The target is a hydrolase from an unclassified Fictibacillus.

Target sequence: MGLLKNGCGCNNAAAAAEENNCVGCACDQLRNLRVGTEIESILIKGKELEDLDDINFISFDSKTCCATFIARRNSDRVIFTLDCRKIDAIFFELED

Starting minibinder: MSNWDKEKLTKEVIEKLEENGITEDDFRKDPKRYGYVILGLLIKALDFKPEDGEISKFEKPIFDIASSKNITIEEIISEAIEIVKKAKA

The predicted pose of the binder on its target:
């Protein structure tokens, strides 16, 4: 009869943010990123997304973990959305 | 388009810019880029999916407006909304 009903780690009352956690370094970066931030490149599965210029951050949706960007692809403008949990790295443009 | 309320959309975009600390001075240092960012915010706020080449059609008119002298960010947003509205009509 020794069923121990104790609060394991899942009893953390301070974890009120677990509704949707968007876990990952890229997600943390995007969550606090300023709209219009210029991005040099994005890596997914260890590969740089190719043929994108002038990438600017538009929005982050913490409910879906989706980040939206606007960029130039070849001669056209595109808007695209990425799951931040699948982003391996974000390279930011440095301003002088 | 059933709810293209220009005043409400303009306010929404302005609030987003203000929440992100984007000032008139920031805009004046790089009006081309921020005109481009405003376009992205409008597309997101209107929740439509642009067709191939459609964004490029908005870019030049909005860039010209964003580079105009003596025009406020509010006026730029208002004019950008009209450009998108006319193109989607």
């Amino acid at each position: 009869m020794g069923l121990l009903k104790n609060g394991c780690g899942c009893n953390n009352a301070a974890a009120a943010a677990e509704e949707n956690n968007c876990v990952g370094c890229a997600c943390d970066q995007l969550r606090n990123l300023r709209v219009g931030t210029e991005i040099e490149s994005i890596l997914i599965k260890g590969k740089e997304l190719e043929d994108l210029d002038d990438i600017n951050f538009i929005s982050f949706d913490s409910k879906t973990c989706c980040a939206t960007f606007i960029a130039r692809r070849n001669s056209d403008r595109v808007i695209f959305t990425l799951d931040c949990r699948k982003i391996d790295a974000i390279f930011f443009e440095l301003e002088d | 388009m059933s709810n293209w309320d220009k005043e409400k959309l303009t306010k929404e975009v302005i609030e987003k810019l203000e929440e992100n600390g984007i000032t008139e001075d920031d805009f004046r240092k790089d009006p081309k880029r921020y005109g481009y960012v405003i376009l992205g915010l409008l597309i997101k706020a209107l929740d439509f999916k642009p067709e191939d080449g459609e964004i490029s059609k908005f870019e030049k008119p909005i860039f010209d407006i964003a580079s105009s002298k003596n025009i406020t960010i509010e006026e730029i947003i208002s004019e950008a909304i009209e450009i998108v509205k006319k193109a989607k009509a």

All structures and outcomes here are predictions, not experimental measurements.

## Variant 1: N20H/Y34R/Y36W

In the starting design, our first reference, binder N20 hydrogen-bonds to target R34 and V35, and Y34 grazes target R34. Binder Y36 hydrogen-bonds to target A71, R72 and R77.

With these mutations, the modelled complex seems more loosely bound. H20 keeps its partners, but W36 loses the tyrosine's hydrogen bonds and may be too bulky here.

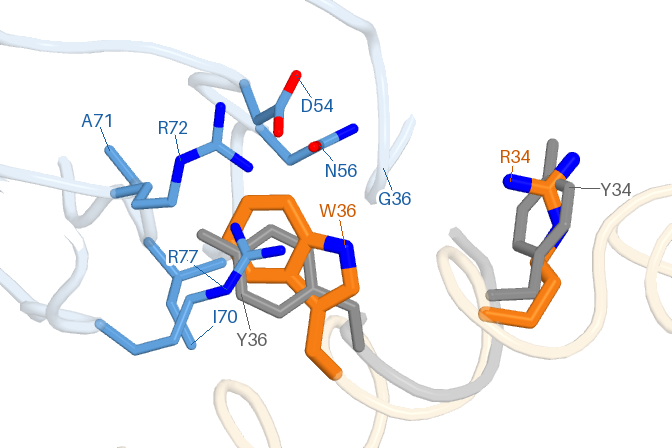
Y36W and Y34R (old side chains gray, new orange) with target G36, I70 and R77 (blue). In every panel, a dashed line is a polar contact in that particular model; the discussion ignores those that don't recur across predictions.

## Variant 2: K16E/L41A/K44R

Binder K16 and L41 rest against target V35, while K44 skims target I58, S59 and T68.

This mutant is predicted to bind far less avidly than the reference. No reliable pose emerges, so lost packing around V35 is only a guess.

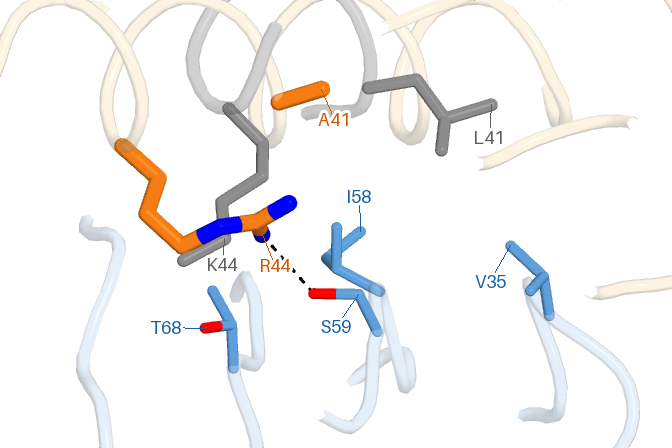
K44R and L41A with target V35, I58, S59 and T68.

## Variant 3: N20D/R33H/G40M

Binder N20 and R33 hydrogen-bond to the target's R34–G36 loop, and G40 lies near target I58, I70 and I79.

Predicted binding is impaired. The loop bonds survive and M40 reaches target N56, I58 and I70, but binder Y36 and V37 lose contacts, perhaps through crowding.

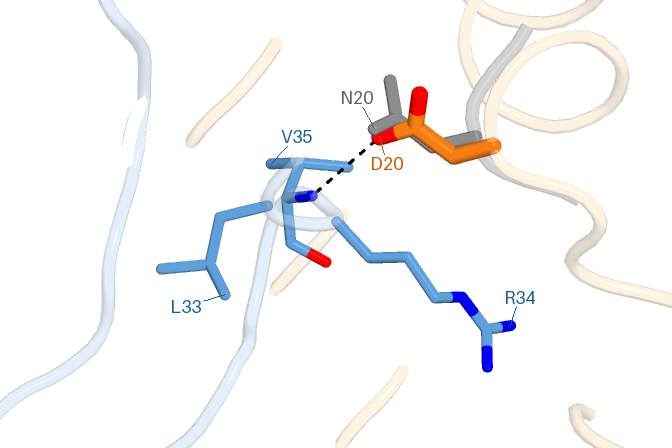
N20D with target L33, R34 and V35.

## Variant 4: N20D/G40M

The same pair returns, leaving binder R33, which bonds to the target's G36 backbone, unchanged.

The binder is now expected to bind much less readily, and its placement is uncertain. R33H apparently softened the damage, but I can't separate N20D from G40M.

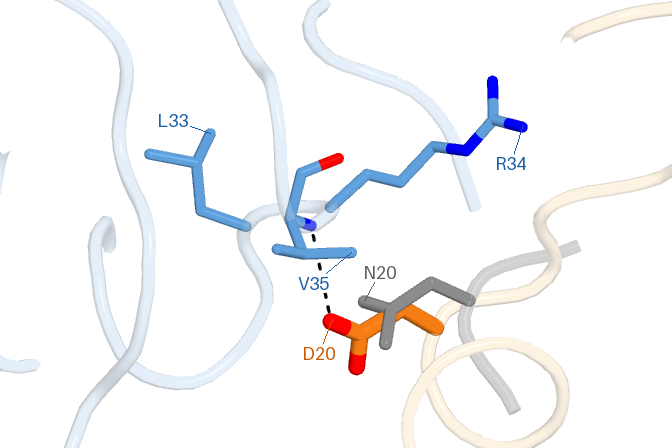
N20D beside target L33, R34 and V35.

## Variant 5: N20H/I22M/I55E

Binder N20 grips target R34 and V35, which I22 only brushes. Binder I55 lies along the target's R77–I79 strand.

Here's the takeaway: predicted binding deteriorates sharply. There is no dependable pose, though a charge against the nonpolar target V78 and I79 is plausibly costly.

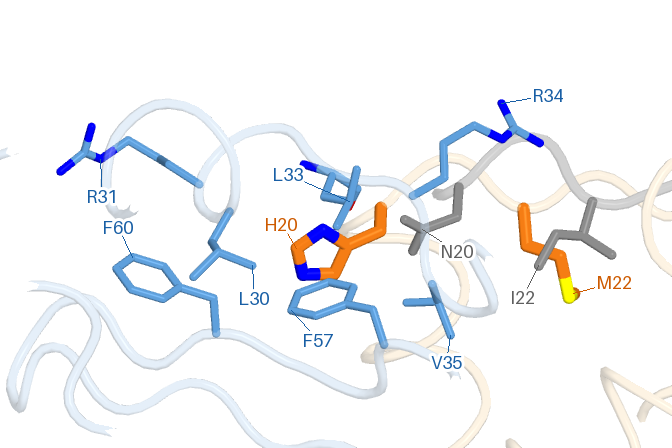
N20H and I22M with target L33, R34 and V35.

## Variant 6: K16S/N20W

Binder K16 and N20 both touch target V35, and N20 also bonds to its backbone.

Per the model, this pair probably lowers affinity. S16 hardly reaches V35, and W20 spreads over target N32–V35 without that bond. Broader contact may not replace a well-placed polar group.

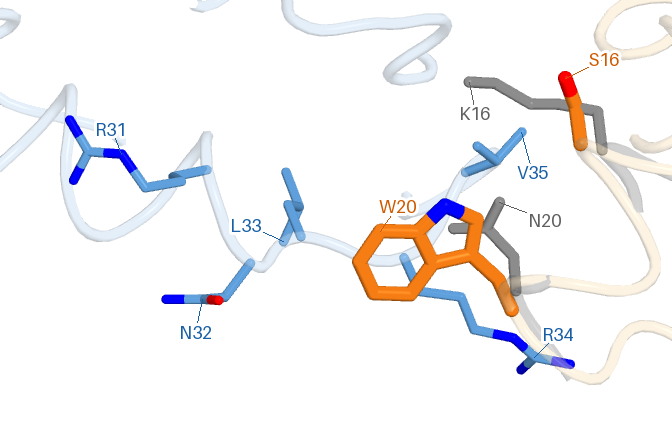
N20W and K16S with target N32, L33, R34 and V35.

## Variant 7: R33K/Y34W/S56R

Binder R33 and S56 hydrogen-bond to the backbones of target G36 and R77, respectively. Y34 makes only glancing contact.

The modelled complex seems more tightly bound, and this becomes the reference. K33 keeps its bond and adds a salt bridge to target E38, while W34 covers target G36, whose lack of a side chain suits a flat ring. These gains probably outweigh the bond lost with S56.

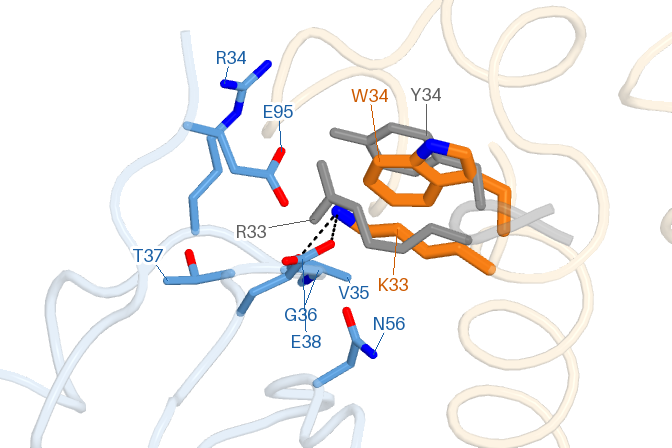
R33K and Y34W with target V35, G36, E38 and N56.

## Variant 8: K33L/I43V/R56K

Binder K33 holds target G36 and E38, I43 touches target I79, and R56 skirts target S75–R77.

This mutant is predicted to bind far less avidly. V43 still meets I79 and K56 bonds to the S75 backbone, but L33 loses both polar links, the likeliest cost. Binder V37 and P50 also lose packing.

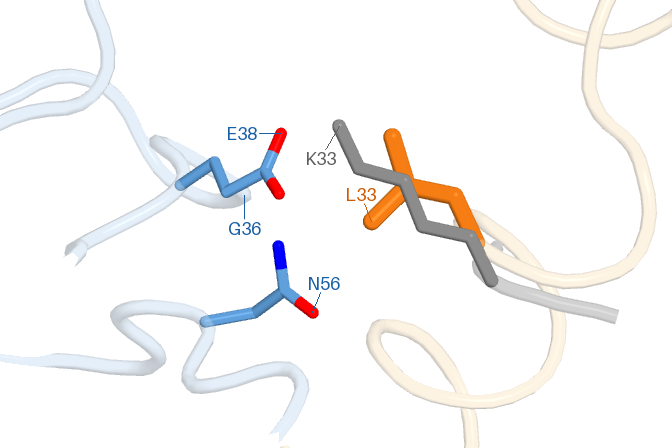
K33L with target G36, E38 and N56.

## Variant 9: K33G/L41P/R56K

Binder K33 and R56 change again, along with L41, which sits against target V35 and I58.

Computed binding is severely impaired, with no trustworthy pose. Glycine cannot bridge to target E38, and both glycine and proline may destabilize the binder's third helix.

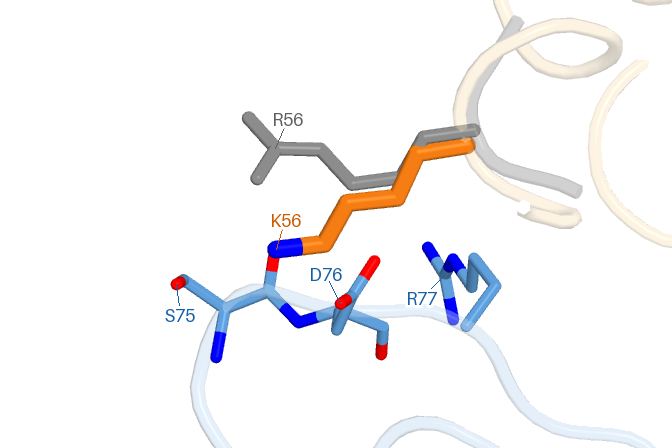
R56K, overlaid on the reference pose, with target S75, D76 and R77.

## Variant 10: Y36S/V37Y

Binder Y36 leans on target I70 and R77, and V37 fits against target G36 and N56.

The binder is now expected to bind much less readily. Its position is unresolved, but serine could leave a cavity while tyrosine overfills the neighbouring site.

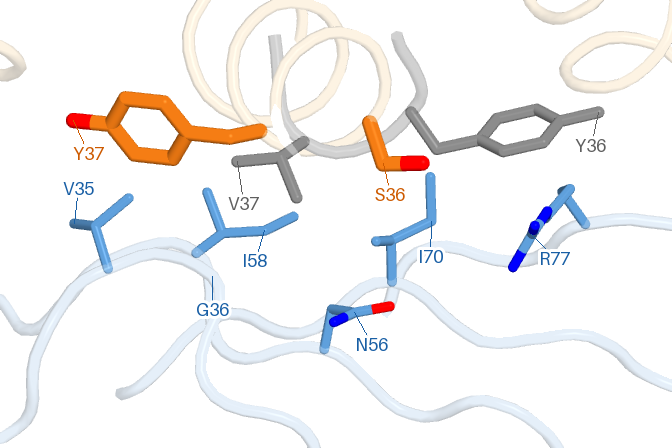
Y36S and V37Y with target G36, N56, I70 and R77.

## Variant 11: D30R/Y36F

Binder D30 sits near the like-charged target E38. Y36 contacts target I70 and hydrogen-bonds to target R77.

The takeaway: predicted binding improves, giving a new reference. R30 forms a salt bridge with E38, and turning repulsion into attraction is the likely benefit. F36 nestles against target I70, A71 and R77, so the hydroxyl looks dispensable.

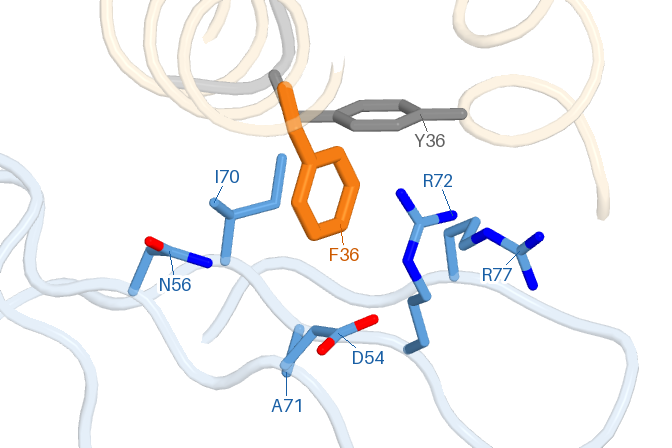
Y36F with target I70, A71, R72 and R77.

## Variant 12: D52K/I55M/A89Q

Binder I55 lines target R77–I79, while D52 and A89 have no lasting target contact.

Per the model, affinity probably doesn't change, so the reference stays. M55 trades target V78 and I79 for I70, perhaps an even exchange. K52 and Q89 remain unengaged.

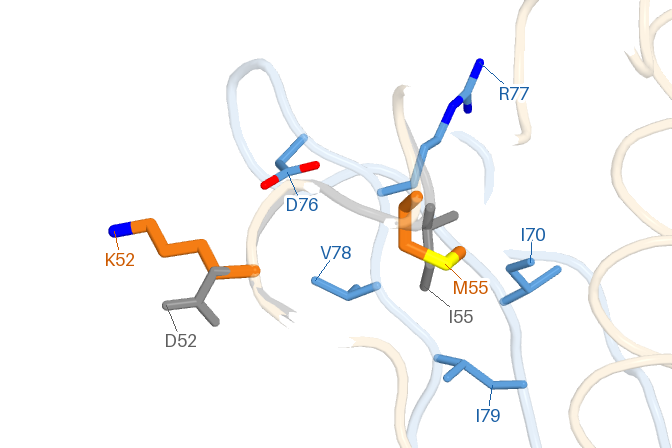
I55M and D52K with target I70 and D76–I79.

## Variant 13: N20E/V37I

Binder N20 bonds to target R34 and V35, and V37 touches target G36 and N56.

The modelled complex seems more loosely bound. E20 keeps its contacts and I37 adds target I58, but binder K33 loses a hydrogen bond to N56. The extra bulk may disturb a snug fit.

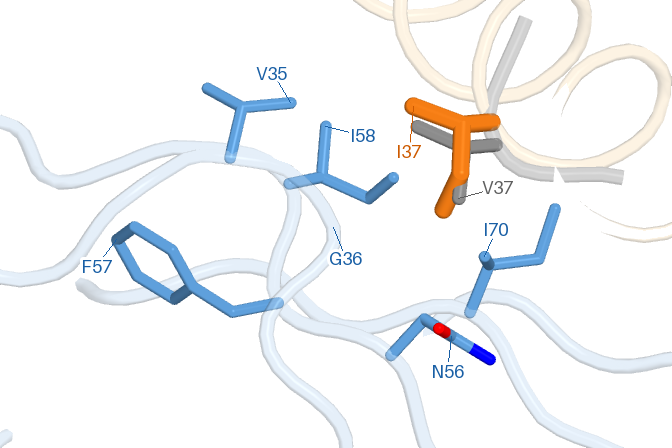
V37I with target G36, N56 and I58.

## Variant 14: E24D/A45I/A66L

None of these binder positions consistently touches the target.

The mutant is predicted to bind more avidly and becomes the reference. The new side chains also stay off the target, yet contacts appear elsewhere, including a hydrogen bond from the binder's G53 backbone to target D76. The larger hydrophobic residues might steady the helices from within.

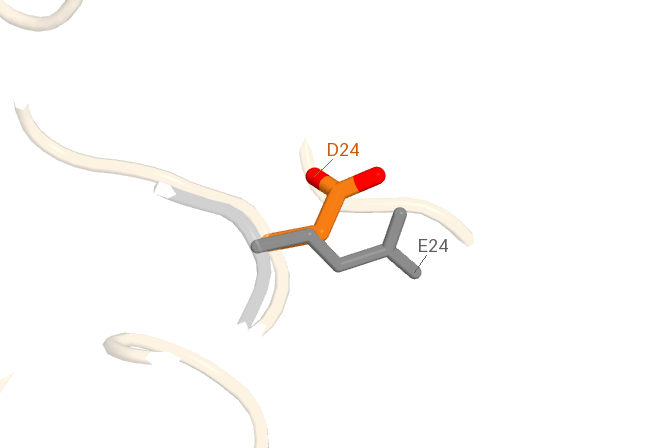
E24D, with no target residue near enough to draw.

## Variant 15: K16I/I55M

Binder K16 rests on target V35, and I55 on target R77–I79.

Predicted binding is impaired. I16 scarcely touches V35, M55 shifts toward target I70, and binder D26 loses its salt bridge to target R34. I55M was tolerated in variant 12, so I suspect K16I, though the background differs and the new G53 bond also disappears.

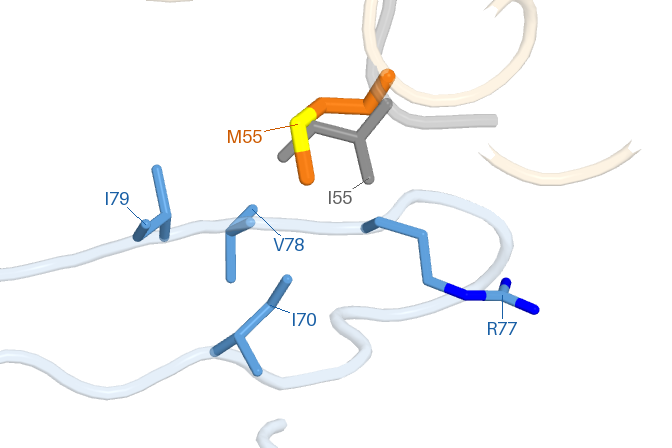
I55M with target I70 and R77–I79.

## Variant 16: D52K/S67E

Binder D52 now grazes target D76, while S67 has no stable contact.

The binder is expected to bind more readily, and both mutations carry forward. Contacts are essentially unchanged and don't explain why, although lysine may suit the acidic D76 better at a distance.

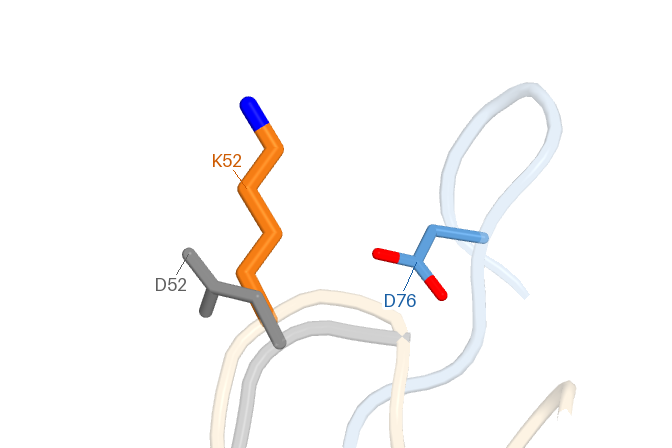
D52K with target D76.

## Variant 17: E15N/K49N/R56K

Binder E15 and K49 lack steady contacts. R56 bonds to the target's S75 backbone and lies against target R77.

The takeaway: predicted binding holds steady, and the reference stays. K56 reproduces arginine's contacts and neither asparagine engages, which probably explains the tie.

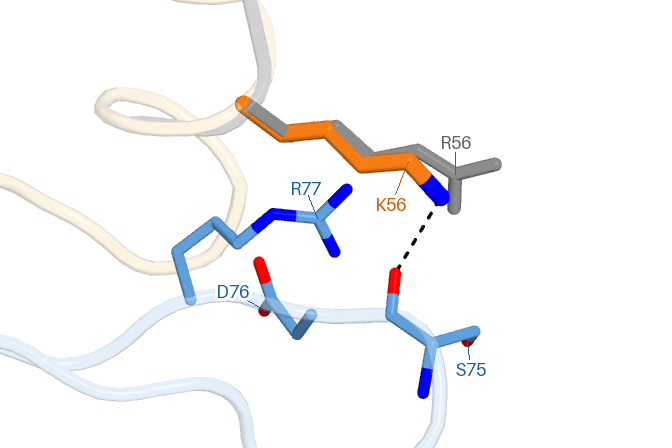
R56K with target S75, D76 and R77.

## What the predictions favor

The best design is variant 16, predicted to bind far better than the start. It carries E24D/D30R/R33K/Y34W/Y36F/A45I/D52K/S56R/A66L/S67E.

Final sequence: MSNWDKEKLTKEVIEKLEENGITDDDFRKRPKKWGFVILGLLIKILDFKPEKGEIRKFEKPIFDILESKNITIEEIISEAIEIVKKAKA

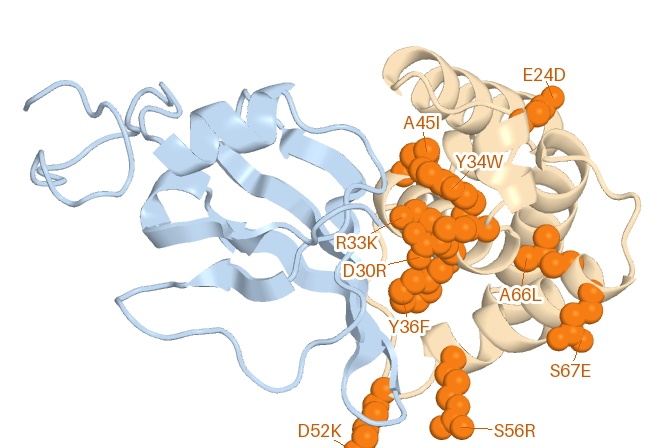
The final complex, with the target pale blue, the binder pale orange and mutated side chains as orange spheres.

Because the mutations came in groups, individual preferences are inferences. At the target's R34–E38 loop, the predictions favor binder K16 and N20 against V35, an acidic D26 for R34, an aromatic W34 over G36, and positive residues at binder positions 30 and 33 for E38.

Against the target's strands, they favor well-sized hydrophobic binder residues: F36, V37, L41, I43, P50 and I55. Binder E59 supplies an acid for target R72 and R77, and binder position 56 appears to accept arginine or lysine.

They argue against replacing binder N20, stripping the charge from 33, adding bulk at 37 or 40, using serine or tryptophan at 36, charging 55, or putting helix breakers into the third helix.